User: A tryptophan sits on a helix of my target, a glycoside hydrolase family 108 protein from Alphaproteobacteria, with glutamates nearby. How does this minibinder meet it?

Target: MTQSGNDRGDLFSDALAITLPHEGGFVNHPDDPGGATNMGITRATLAAWRGGPVSVADMRALTEAEAAAIYRARYWSAVHGDALPAGVGAVVFDFGVNAGTGRAIRLLQATVGAVADGIIGPKTLAAVRALPPGTVIEEFSWGRLEHYCSLGIFRSFGRGWVRRTTQVRKAGLALTAGSRAGA

Starting binder: MRRRRRRTRAEREIYRRYRRRYRRIVRRILRRGRRSPDPDDPEEYREVIEEAYDFWISSLRYLFREIRRSR

Folding the sequences together gives this model.
């Protein structure tokens, strides 16, 4: 995995541009276990990030710049996005934001035939690099859909999850083509 | 579309495997839970199924290409 010039872009910025629109703006849904959210960031997450309690007003005022900093530090780093091929990191990151980074890592590991222990180490990275990035994105996206279909709440959220998965897959594949131009 | 007549046995096996996966997803999209409300928008169901279909077909085309490149 190598970056050069302007064609590499910031892998995280490309991934966030795919994910952030799906997280939406401010929502204070009583059924959400995280409580109030903005751009997918929960009140608990923002409080931990800032080192103190945050109000609902603070949640509403959350900026994209601060949300991006949180996404990079807490989610992108957790899935080792900088070490993953362009496109692959984006789809793993999106699923990690949506369903938890541990689950996203285990799905990636299963996709590439690595031990699905939720820890990305050298063996997982080698297994990812042994496959074409498009193949990894395809199979990861199939596994993602199948995960959602196994959930009881699929009947409430499944249509949106299908749409998000297919759109993120398409965007991830486009990133493999864009990053190739840099080499 | 023109490629259909060129599938090998390996490609047909991939087709059947992924068709089963696709069918499971579509059944889940269409399945209504006993306690779930009616669909909000029938057009949304159609659009989601079409997206899933496009994903399936695109995925098959990619996988067939990879099989041919491998051997």
């Amino acid at each position: 995995m190598t970056q050069s010039g302007n064609d590499r872009g910031d892998l995280f910025s490309d991934a966030l541009a795919i994910t952030l629109p799906h997280e939406g703006g401010f929502v204070n849904h009583p059924d959400d276990p995280g409580g109030a959210t903005n751009m997918g960031i929960t009140r608990a997450t923002l409080a931990a990030w800032r080192g103190g309690p945050v109000s609902v007003a603070d949640m509403r005022a959350l900026t994209e710049a601060e949300a991006a900093a949180i996404y990079r530090a807490r989610y992108w780093s957790a899935v080792h996005g900088d070490a993953l091929p362009a496109g692959v990191g984006a789809v793993v990151f999106d699923f990690g934001v949506n369903a938890g980074t541990g689950r996203a890592i285990r799905l990636l590991q299963a996709t590439v035939g690595a031990v699905a222990d939720g820890i990305i180490g050298p063996k997982t990275l080698a297994a990812v690099r042994a496959l074409p990035p498009g193949t990894v994105i395809e199979e990861f996206s199939w596994g993602r859909l199948e995960h959602y279909c196994s959930l009881g709440i699929f009947r409430s959220f499944g249509r949106g999850w299908v749409r998000r998965t297919t759109q993120v897959r398409k965007a991830g594949l486009a990133l493999t083509a864009g990053s190739r131009a840099g080499a | 579309m023109r490629r259909r007549r060129r599938r090998t046995r390996a490609e047909r096996e991939i087709y059947r495997r992924y068709r089963r996966r696709y069918r499971r997803i579509v059944r889940r999209i269409l399945r209504r839970g006993r306690r779930s409300p009616d669909p909000d928008d029938p057009e949304e169901y159609r659009e989601v199924i079409e997206e899933a279909y496009d994903f399936w077909i695109s995925s098959l085309r990619y996988l067939f290409r990879e099989i041919r490149r491998s051997r």

Model: Both binder helices touch that residue, Trp142. The first contributes Tyr18, Arg21, Tyr22 and Ile25, the second Phe55, Trp56 and Ser59. Residues numbered above 71 always belong to the target. All structures and effects here are inferred by computation, not measured.

User: Each candidate builds on the best design so far. What does Glu44Tyr + Glu51Phe + Tyr62Leu + Glu66Asp do?

Model: It brings a large predicted loss. Position 44 gives up salt bridges to Arg159 and Arg163, and the pose shifts, with Phe51 occupying the patch Phe55 covers in the starting design.

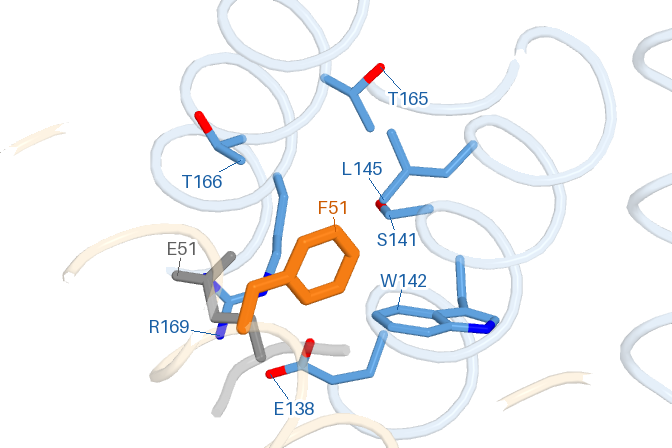
Glu51Phe near Trp142, Leu145 and Thr166, with the old binder overlaid on the new pose (old side chain gray, new orange, target residues blue). Dashes in these pictures mark polar contacts in a single prediction; the text goes by what most predictions agree on, which may be fewer bonds.

User: And Phe55His + Ile67Ala?

Model: That is predicted to diminish binding. His55 hydrogen-bonds to Glu138 and Trp142 but loses phenylalanine's packing against Leu145 and Thr166. Position 67 makes no lasting contact, so a less hydrophobic ring at 55 is the likelier cause.

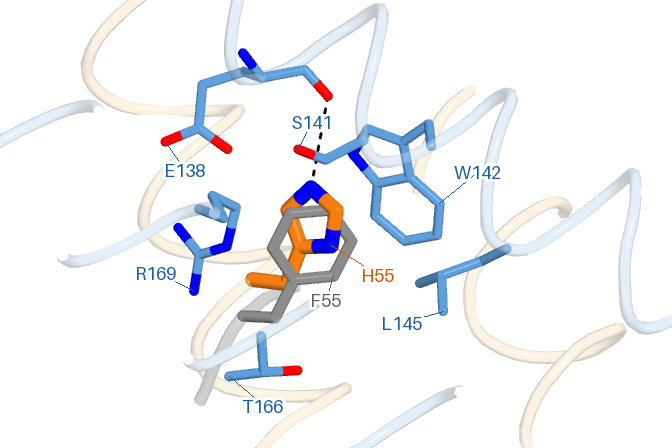
Phe55His among Glu138, Trp142 and Leu145.

User: What about Tyr18Phe + Asp40Glu + Glu51Asp + Phe55Val?

Model: The predicted loss is large, and no reliable pose emerges. Valine may be too small to span Phe55's patch, though Tyr18's hydroxyl also goes and Glu51 is shortened.

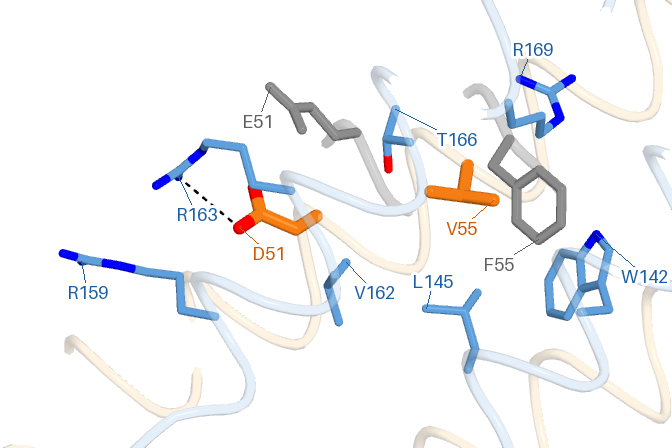
Phe55Val + Glu51Asp near Trp142, Leu145 and Thr166.

User: Glu51Ile + Tyr62His?

Model: A predicted loss. Ile51 touches Val162 but cannot keep glutamate's hydrogen bond to Thr166. His62 still lies against Gly134 and Glu138, without tyrosine's bond to the Thr135 backbone.

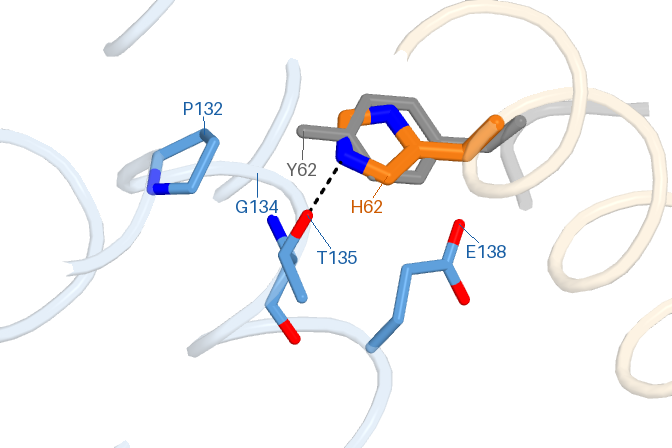
Tyr62His beside Gly134, Thr135 and Glu138.

User: How does Tyr22Asp + Glu66Leu fare?

Model: It is predicted to diminish binding sharply, leaving the binder's placement uncertain. Glu66 only grazes the target, so I suspect the trade of a ring against Trp142 for a short, charged side chain.

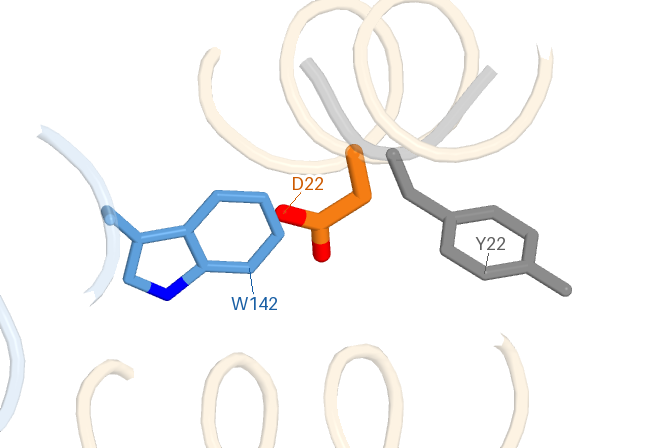
Tyr22Asp beside Trp142, overlaid on the earlier pose.

User: Ile29Val + Glu51Lys?

Model: This candidate gives a predicted loss. The smaller Val29 keeps Phe154 but no longer reaches Val162. Lys51 drops the Thr166 hydrogen bond and puts positive charge near Arg163, which may be unfavorable.

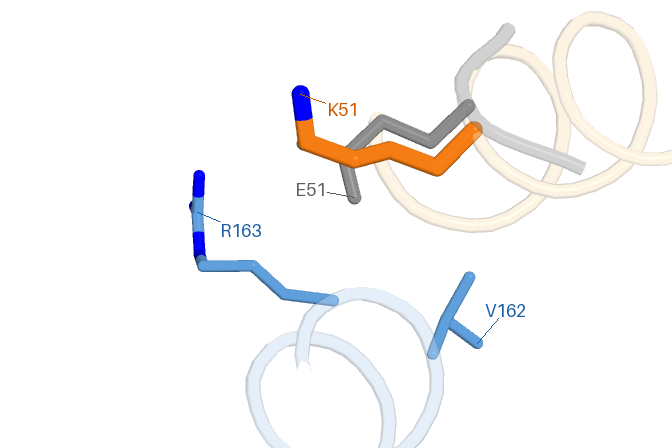
Glu51Lys near Val162 and Arg163, with the old binder overlaid on the new pose.

User: What happens with Trp56Met + Arg69Asp?

Model: The pair is predicted to diminish binding. Met56 still meets Trp142, but Tyr22 and Ser59 stop packing there, and position 69 has no stable contact. A flexible chain may support this cluster less well than a ring.

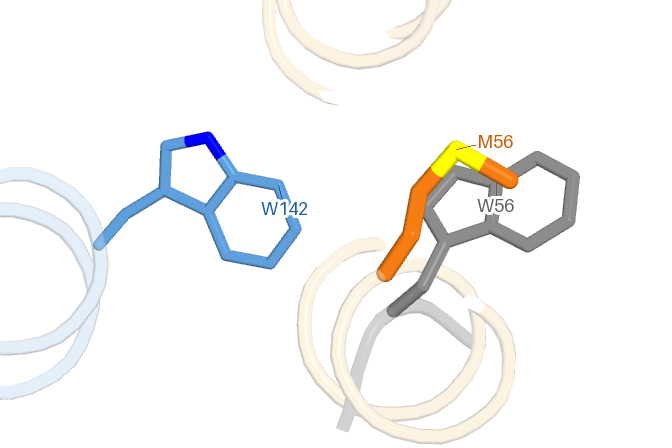
Trp56Met beside Trp142.

User: Arg21Lys + Ile25Asp + Val48Met + Ser58Tyr?

Model: A large predicted loss, with no dependable pose. Asp25 puts a charge where isoleucine covers Trp142, Leu145 and Cys149. That looks costly, but the other replacements also alter contacting residues.

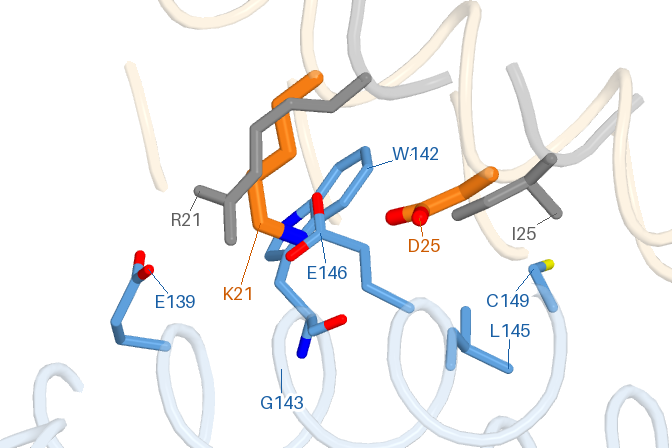
Arg21Lys + Ile25Asp near Glu139, Trp142 and Glu146, overlaid on the earlier pose.

User: And Tyr18Arg + Gly33Glu + Ser36Tyr + Glu51Thr?

Model: The result is a predicted loss. Arg18 pairs with Glu139, Glu33 with Arg159, and Tyr36 rests on Arg155. Those additions apparently don't make up for what goes, including Tyr18's packing on Trp142 and position 51's hydrogen bond to Thr166.

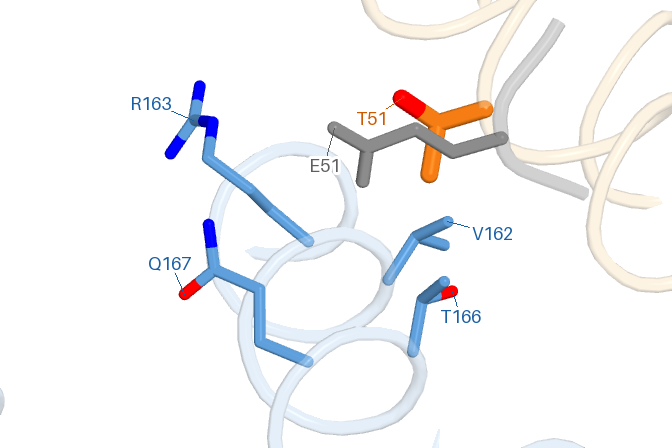
Glu51Thr near Val162, Arg163 and Thr166.

User: Tyr18Phe + Tyr22Phe + Trp56Tyr + Ser59Thr?

Model: Predicted binding is essentially unchanged, so the starting design stays. Each new ring still meets Trp142, though Phe18 cannot hydrogen-bond to Glu139. Thr59 keeps serine's bonds to Glu138 and Trp142 and adds packing against Glu138.

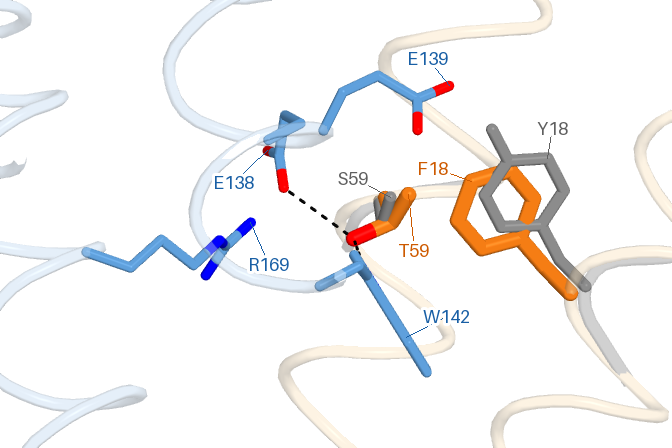
Ser59Thr + Tyr18Phe beside Glu138, Glu139 and Trp142.

User: What about Trp56Leu + Tyr62Lys?

Model: It is predicted to diminish binding. Leu56 touches Trp142, but Ser59's packing there disappears, as it does with methionine at 56. Lys62 reaches Leu173 while giving up the Thr135 backbone bond.

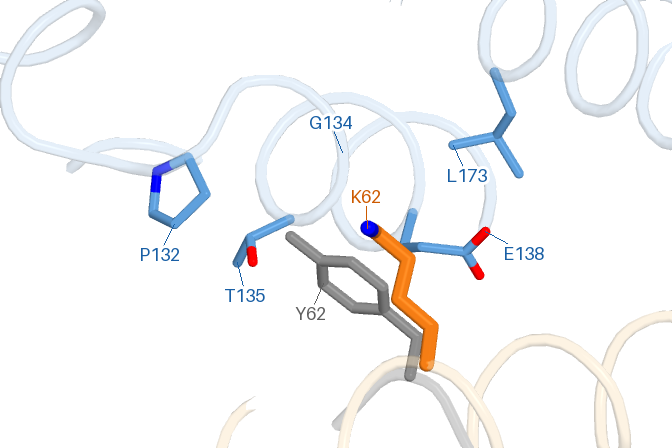
Tyr62Lys near Gly134, Glu138 and Leu173.

User: Arg21Met + Glu51Trp?

Model: The predicted loss is steep, and no convincing complex forms. Methionine cannot replace Arg21's salt bridges to Glu139 and Glu146, while tryptophan adds considerable bulk near Thr166. Either could be responsible.

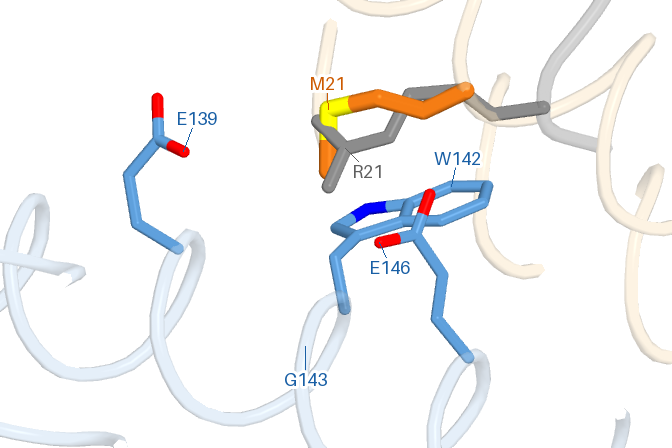
Arg21Met near Glu139, Trp142 and Glu146.

User: Ile25Thr + Ile29Leu + Phe55Asn + Glu66Lys?

Model: Together they are predicted to diminish binding greatly, leaving the pose unresolved. Ile25 and Phe55 both cover Trp142 and Leu145, and smaller polar side chains probably strip away that hydrophobic cover.

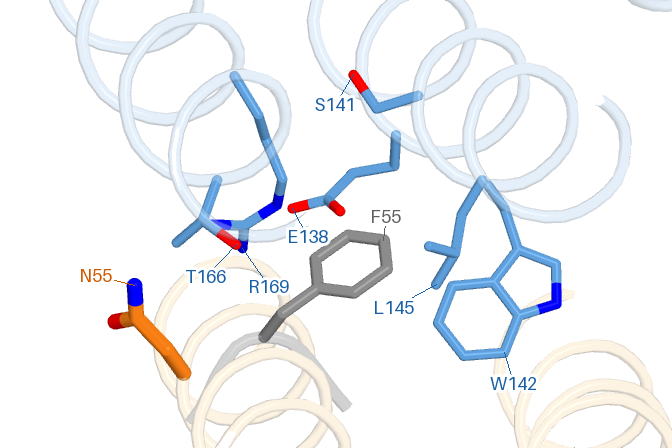
Phe55Asn near Trp142, Leu145 and Thr166.

User: How about Trp56Phe + Ser59Thr?

Model: This is a predicted gain, and it becomes the best design so far. Phe56 keeps a ring against Trp142. Thr59 retains the hydroxyl that bonds to Glu138 and Trp142, and its extra methyl plausibly supplies the new packing on Glu138. Thr59 also appears in the neutral candidate, so it can't take the credit alone.

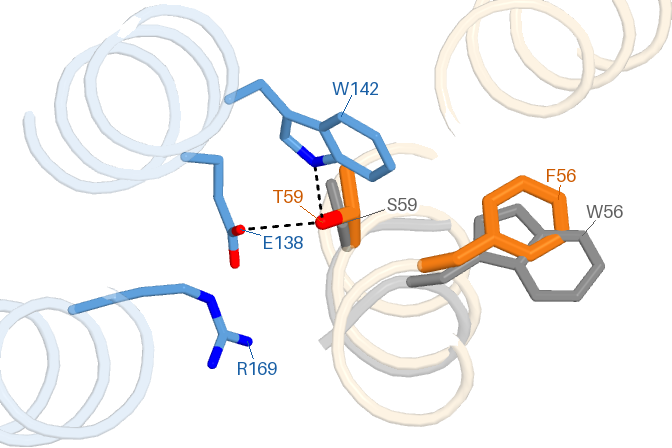
Ser59Thr + Trp56Phe beside Glu138 and Trp142.

User: From there, Glu51Trp + Phe56Asn?

Model: A large predicted loss, without a trustworthy pose. Glu51 now pairs with Arg163, a salt bridge tryptophan cannot make, and asparagine removes a ring from the cluster around Trp142.

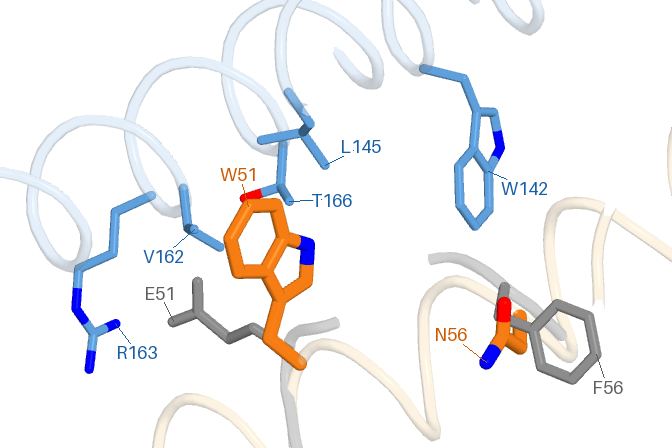
Glu51Trp + Phe56Asn near Trp142 and Arg163, overlaid on the earlier pose.

User: Arg21His + Val48Ile?

Model: They are predicted to diminish binding. His21 stays on Trp142 but loses the salt bridges to Glu139 and Glu146. Ile48 meets Arg159 and Val162 as valine does, while Tyr22 and Ile25 slip off Trp142.

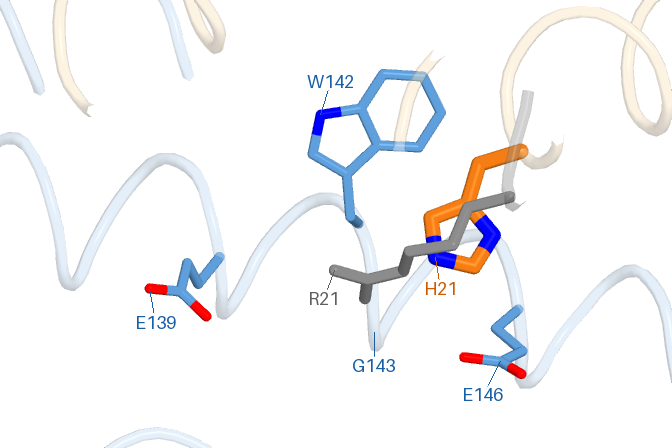
Arg21His near Glu139, Trp142 and Glu146.

User: Tyr22Arg + Thr59Asp?

Model: That gives a large predicted loss and no clear placement. Asp59 would likely repel Glu138, to which threonine hydrogen-bonds, and Arg22 takes another aromatic ring away from Trp142.

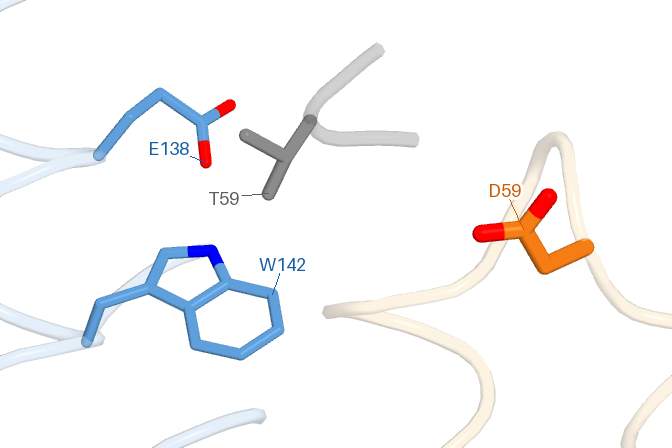
Thr59Asp beside Glu138 and Trp142, overlaid on the earlier pose.

User: Arg21His + Glu44Leu + Val48Ile + Tyr62His?

Model: This is predicted to boost binding, making it the best design so far. His21 now hydrogen-bonds to Glu139 and Glu146, and Ile48 extends to Phe154. Leu44 lies against Arg159 without the former salt bridge. His62 trades backbone bonds to Gly134 and Thr135 for one to Glu138, and reaches Leu173. The replacements at 21 and 48 lose as a pair, and His62 appears in another losing candidate, so the benefit seems to depend on the combination.

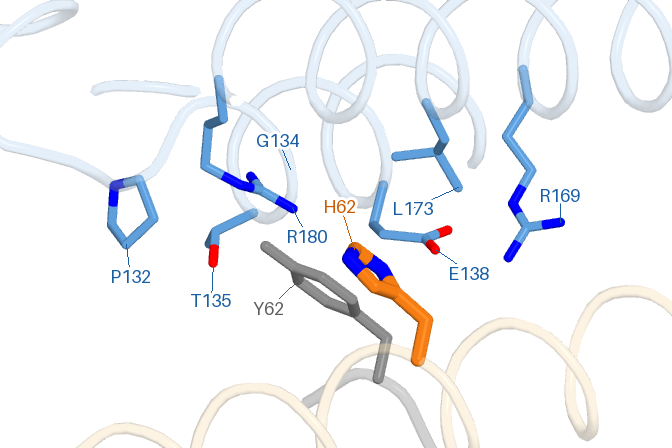
Tyr62His near Gly134, Glu138 and Leu173.

User: Which design is best overall?

Model: That one, with a confidently modelled interface and a large predicted gain over the start. It carries Arg21His + Glu44Leu + Val48Ile + Trp56Phe + Ser59Thr + Tyr62His.

Final binder: MRRRRRRTRAEREIYRRYRRHYRRIVRRILRRGRRSPDPDDPELYREIIEEAYDFFISTLRHLFREIRRSR

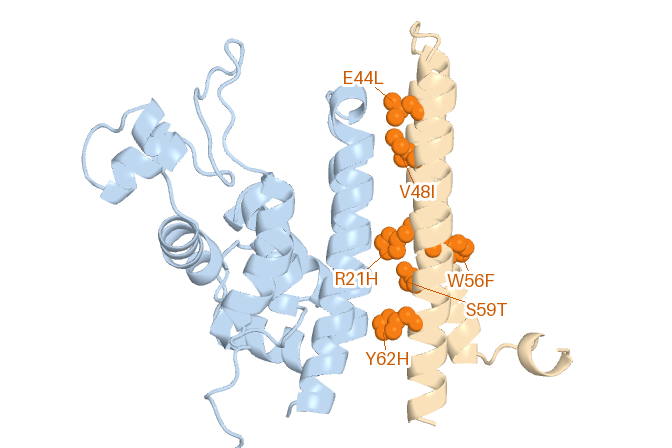
The final complex, with the target pale blue, the binder pale orange and the replaced side chains as orange spheres.

User: What does this target want from a binder?

Model: The predictions favor hydrophobic cover over Trp142 and Leu145: aromatic rings at binder positions 18, 22 and 56, phenylalanine at 55 and isoleucine at 25. Ile29 and Ile48 extend that cover to Phe154.

Around it, they favor polar partners for the target's charges: threonine at 59 for Glu138, hydrogen-bonding or salt-bridging side chains at 21 and 24 for Glu139 and Glu146, and glutamate at 51 near Arg163. Histidines at 21 and 62 fare well together alongside Leu44 and Ile48.

They disfavor small or charged side chains in the hydrophobic cluster, non-aromatic residues at 56 and an acid at 59, and every candidate that replaces Glu51 is a predicted loss. Since replacements always come in groups, these single-position preferences remain inferences.